User: The target is a thioesterase superfamily protein with this sequence: MADPFIHPVNVTWADCDPARIAYTARLPYFALDAINGWWEAHLGGDGWFQMEIDRNVGTPFVSLAMEFRSPVTPRHTLMCDTFPTRLGEKSISFAVNGSQDGKLCFEGRFTCVFTIADQFKSQPVPPDLRAIIEPHIRAE

The starting design is a 66-residue minibinder: SLTRTETVDGATITVRLTREDGDVSAAIRRGEMSYRLEITAEVDEDDLRGFESFDNKLRVLLEAVR

In silico complex, binder last:
């Protein structure tokens, strides 16, 4: 079985409110960084920037759902297990599950639509990207 | 639950916060991590200009919830 893709996040004091846990508003951004990291690793470049500029492909998010399970603190690295869960005709879904010190902090689901970036219109998943994504699809 | 709908650059975006027990707004103010956040958008396949920057949309939506 292939190893999971884990995106580490350094959580700082600046990310946290007076209760000494990360602001809820920061958690979706950590997950987005993880998804961009997934693209960087599997495309071998600059992730979303490379997709937009070099390939004229956008993947705007059209839905996001997060379940918050435990506080995120600056004491431990936040480990984001990140993988595609579904690939449709024009869409991709990701899961991002963030853990600290082995304890699950959040579970996220994110759905993007593939676009022709400079036209802002949906398109079928480009065949070369489908080939890169399909081997990594994992049911959650 | 707490639901808000915003229009951002022509896109209609809904933010929904839910919690099994108790007031979700109060739980957020207390920093409790026992709730669900959902953000969805009405999608027009022929015009996705309103979704070109996820960071900006996420920021607007999170501000609408607080």

How does it sit on the target?

Reply: All structures and binding effects described here are computed, and none is measured. The binder's third strand pairs with a target strand, with Y35, L37, I39 and A41 making backbone hydrogen bonds to target F68, M66, L64 and V62. The following loop and second helix meet target K90, P60, F120 and S122, while the third helix covers target A25, P28, Y29 and L32.

User: What does E38->F do in the binder?

Reply: It is predicted to impair binding. Binder E38, in the pairing strand, rests against target A65. The phenylalanine design cannot be placed reliably, so poor tolerance of a bulky ring here is only an inference.

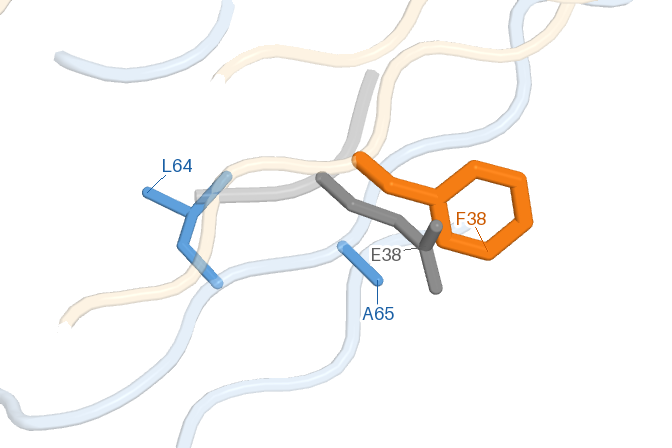
E38->F beside target L64 and A65, with the old side chain gray, the new one orange and target residues blue. These views use one predicted model apiece and draw its polar contacts as dashes; only those that persist from model to model count as bonds in the text.

User: And T40->Y, further along that strand?

Reply: Predicted affinity is about unchanged. Threonine only grazes target V62 and S63, whereas tyrosine lies against S63. Elsewhere, the salt bridge to target K90 passes from binder E45 to D46, and backbone hydrogen bonds to target F120 and S122 disappear, so gains and losses may cancel.

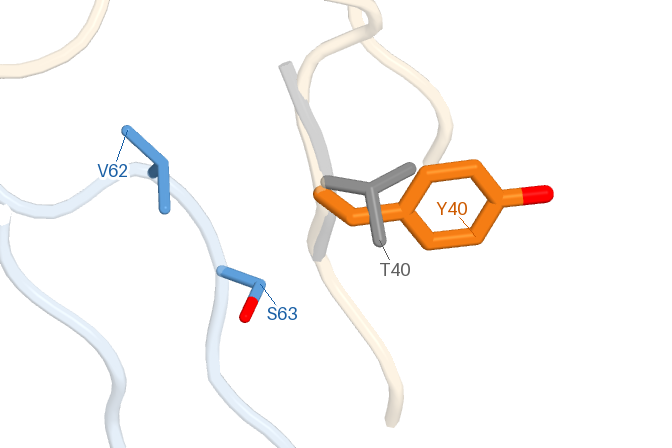
T40->Y with target V62 and S63.

User: How does D47->M fare?

Reply: Predicted affinity decreases. This loop aspartate hardly reaches target F120, and the methionine design has no dependable pose, so the contacts do not explain the loss.

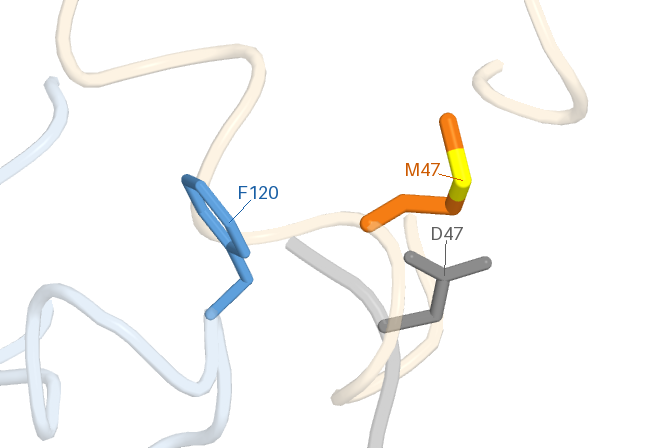
D47->M near target F120, with the variant laid onto the earlier pose.

User: What about E45->P in the same loop?

Reply: Predicted binding stays much the same. Binder E45 forms a salt bridge with target K90 and backbone hydrogen bonds with target S122. Proline's placement is uncertain, but it has no charge, suggesting that the bridge is dispensable.

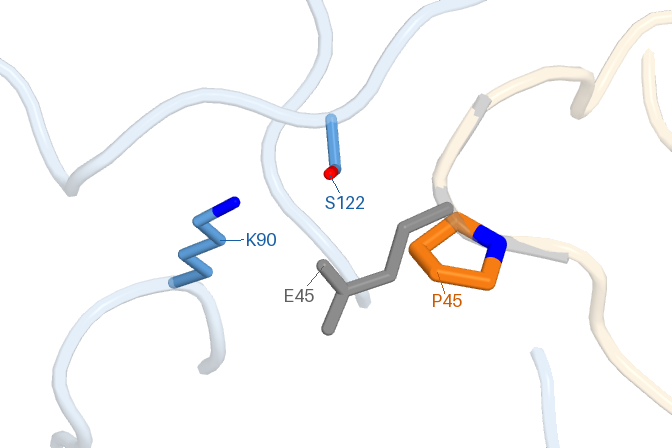
E45->P with target K90 and S122.

User: What happens with R49->L and L58->V together?

Reply: The pair leaves predicted affinity about level. Binder R49, in the second helix, touches target F120, and L58, in the third, touches target P28 and Y29. The new contacts are unresolved, and the mutations' separate effects are unknown.

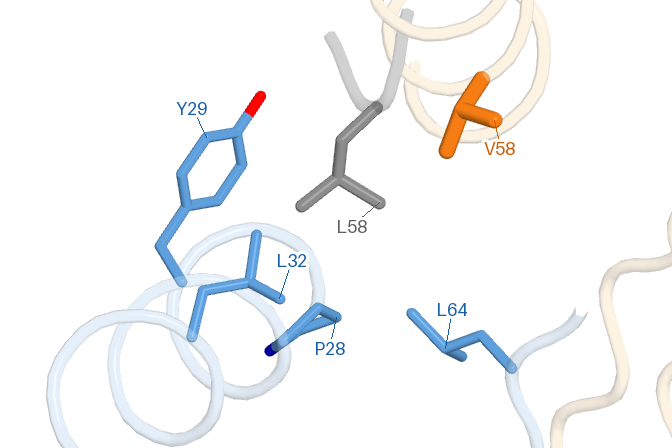
L58->V with target P28, Y29, L32 and L64.

User: And lengthening a loop side chain with D46->E?

Reply: Little change in binding is predicted. Aspartate only brushes target F120 and K121, while glutamate reaches K121 to form a salt bridge. Competition from water may limit that bridge's value.

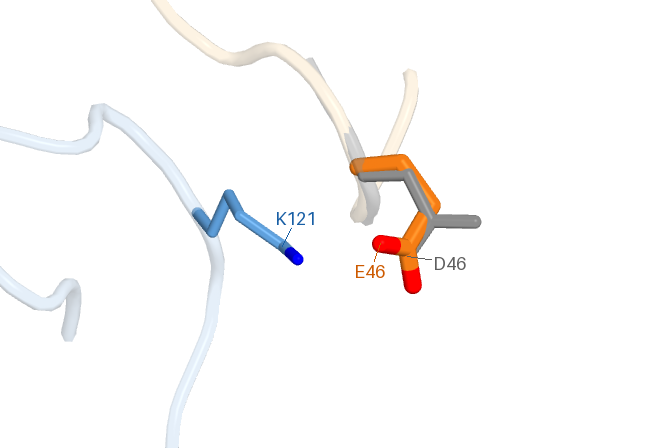
D46->E with target K121.

User: What does L37->S do in the pairing strand?

Reply: This mutation is predicted to impair binding. Leucine nestles against target L64 and F68 while its backbone bonds to target M66. No trustworthy pose emerges for serine, but such a small polar side chain probably gives up that hydrophobic packing.

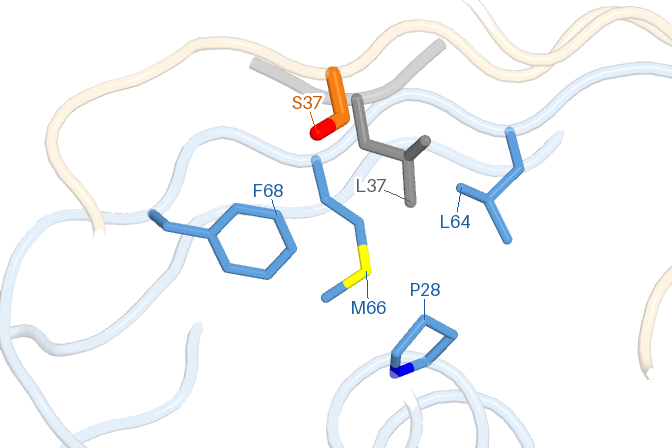
L37->S laid onto the earlier pose, with target P28, L64, M66 and F68.

User: How about its neighbor, R36->K?

Reply: Predicted affinity holds roughly steady. Arginine both lies against target E67 and forms a salt bridge with it. Lysine loses the modelled bridge but keeps the contact and the positive charge, which may be enough.

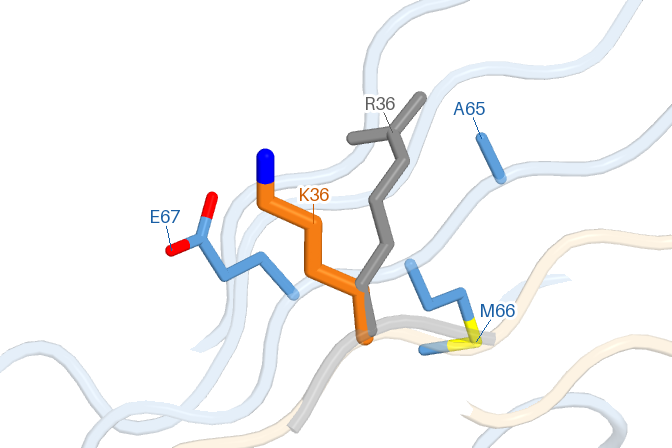
R36->K with target A65, M66 and E67.

User: And Y35->I?

Reply: It makes little difference to predicted binding. Isoleucine gives up tyrosine's hydrogen bond and packing with target T24, but retains the backbone bond and side-chain contact with target F68. The F68 interactions therefore seem the more important ones at this strand position.

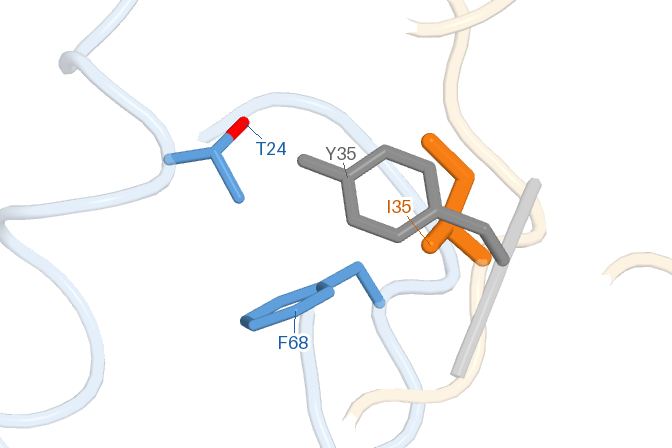
Y35->I with target T24 and F68.

User: What comes of I39->M?

Reply: The design is predicted to bind about as well as the start. Both strand residues pack against target L64 and bond to its backbone, so either hydrophobic side chain appears to serve.

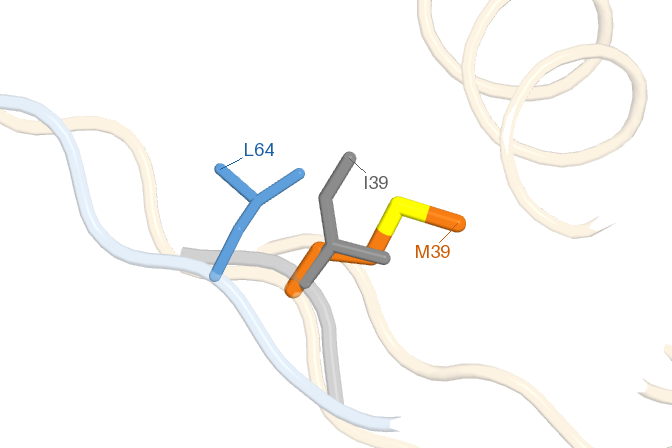
I39->M with target L64.

User: What about R36->I?

Reply: Predicted affinity decreases, so the start remains the running best, with no mutation carried forward. Isoleucine cannot reproduce arginine's salt bridge to target E67, and its own contacts are uncertain. Since lysine is tolerated, this position seems to prefer a long, positively charged side chain.

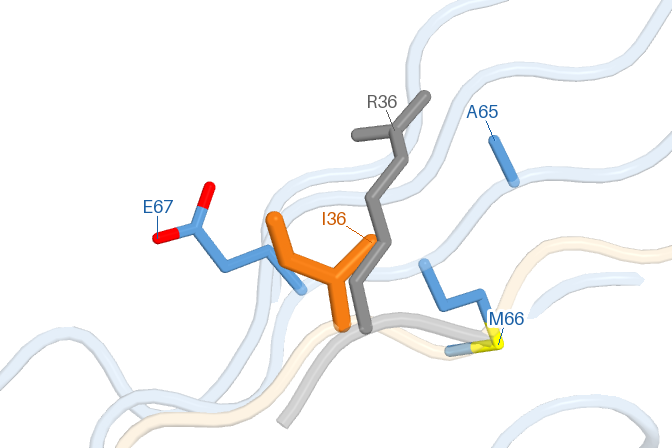
R36->I with target A65, M66 and E67.

User: How does F51->A in the second helix fare?

Reply: Predicted affinity increases greatly, and this design becomes the running best. Phenylalanine presses on target P60, whereas alanine scarcely touches target P60, F61 and V62. Binder L48 gains contacts with target V113 and K121, suggesting that removing the ring lets the helix settle more snugly. The gain comes even though binder V43 loses target V62, binder D55 loses target Y29, and binder E52 approaches the like-charged target E52.

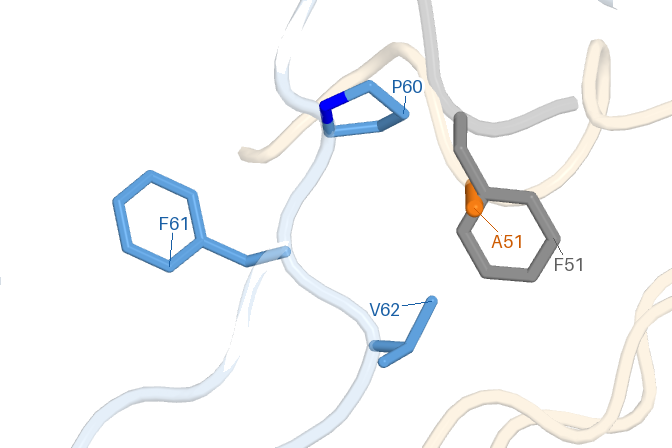
F51->A with target P60, F61 and V62.

User: On that background, what does L58->I do?

Reply: It is predicted to improve binding, and joins F51->A in the running best. Leucine here contacts target A25 and Y29, and isoleucine keeps both while adding target P28. Branching closer to the backbone may fit this helical surface better.

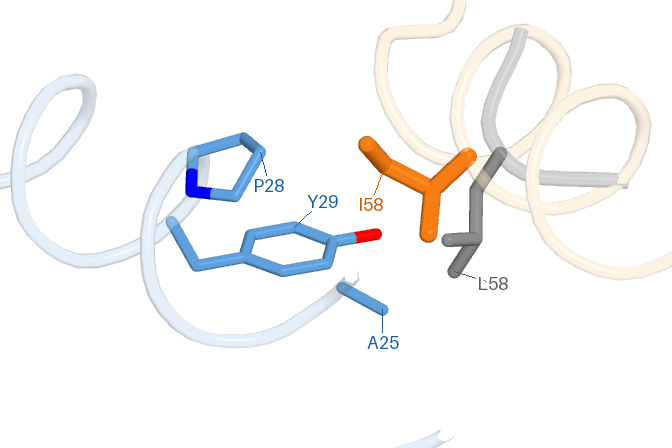
L58->I with target A25, P28 and Y29.

User: And M33->Q, in the loop before the pairing strand?

Reply: Predicted affinity decreases sharply, so the mutation is not kept. Methionine lies against target Y23, F68, S70 and P71. Glutamine instead touches target I21 and hydrogen bonds to target T24 and the A22 backbone. Binder F54 also trades target P28, Y29 and L32 for V62 and S63. The new polar bonds apparently cannot repay the lost packing.

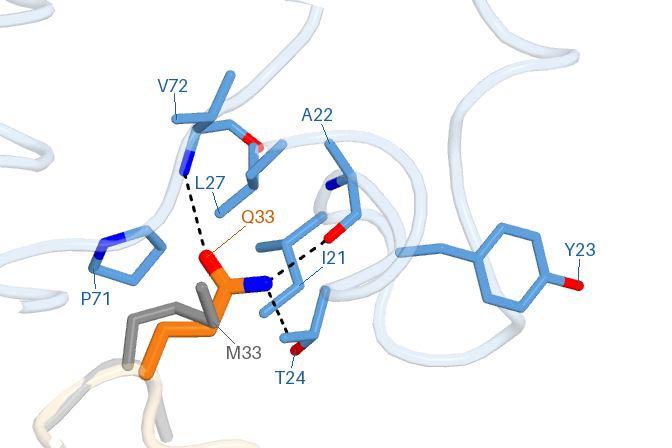
M33->Q with target I21, A22, Y23, T24, L27, P71 and V72.

User: What about S34->D together with L62->E?

Reply: Together they are predicted to improve binding, and both enter the running best. In the strand, binder S34 only skims target F68, while D34 makes a backbone hydrogen bond with it. In the third helix, binder L62 contacts target I21 and A25, while E62 keeps only A25. Extended strand pairing may help, but neither mutation can be credited alone.

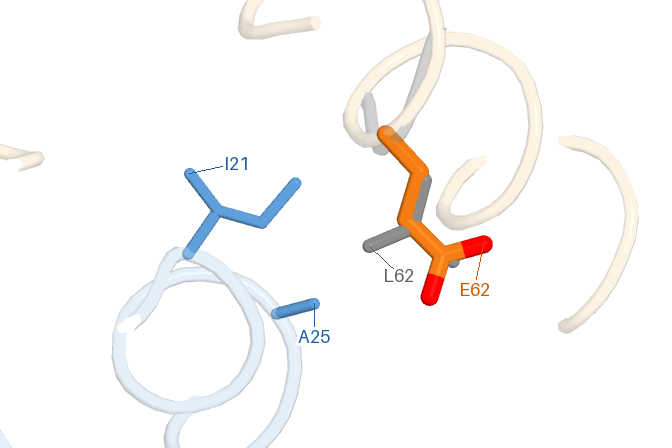
L62->E with target I21 and A25.

User: What does M33->D do?

Reply: It is predicted to impair binding severely, and the running best stands. Methionine's packing against target F68, R69, S70 and P71 vanishes, aspartate finds no stable contact, and the binder shifts. As with glutamine, a polar side chain seems a poor substitute on this patch.

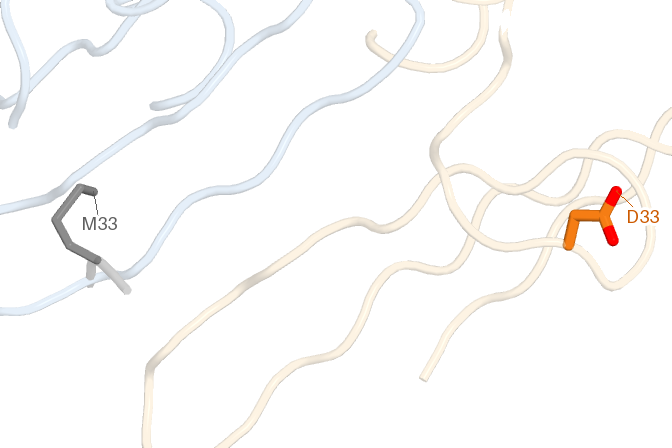
M33->D with the old binder laid onto the new pose and no target residue close enough to draw.

User: Which design comes out best overall?

Reply: The one carrying S34->D, F51->A, L58->I and L62->E, with a confidently modelled interface and predicted binding far better than the start: SLTRTETVDGATITVRLTREDGDVSAAIRRGEMDYRLEITAEVDEDDLRGAESFDNKIRVLEEAVR

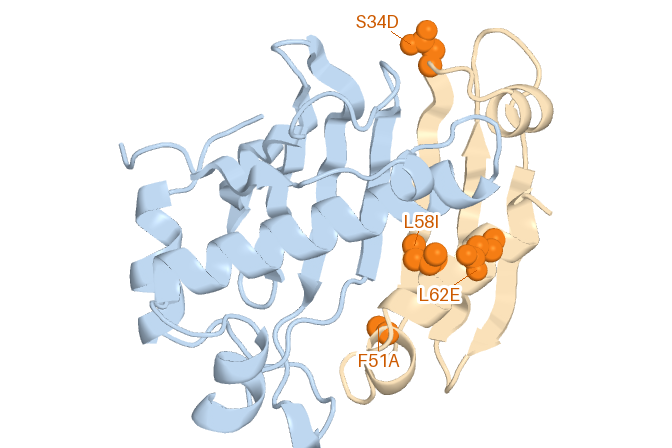
The final complex, with the target pale blue, the binder pale orange and side chains that differ from the start as orange spheres.

User: What does this target want from a binder?

Reply: The predictions favor a strand, binder positions 34 to 41, paired along target V62 to F68. They favor hydrophobic side chains at binder 35, 37 and 39, a long positive one at 36 facing target E67, and methionine at 33 against target F68 and P71.

In the binder's helices, they favor a small residue at 51, with L48 packed near target V113 and F120, and F54 and I58 covering target P28 and Y29. Binder D34 and E62 are favored as a pair, while salt bridges from positions 45 and 46 appear to matter little.

The binder changes to avoid, by these predictions, are glutamine or aspartate at 33 above all, along with isoleucine at 36, serine at 37, methionine at 47, and phenylalanine at 38 or 51.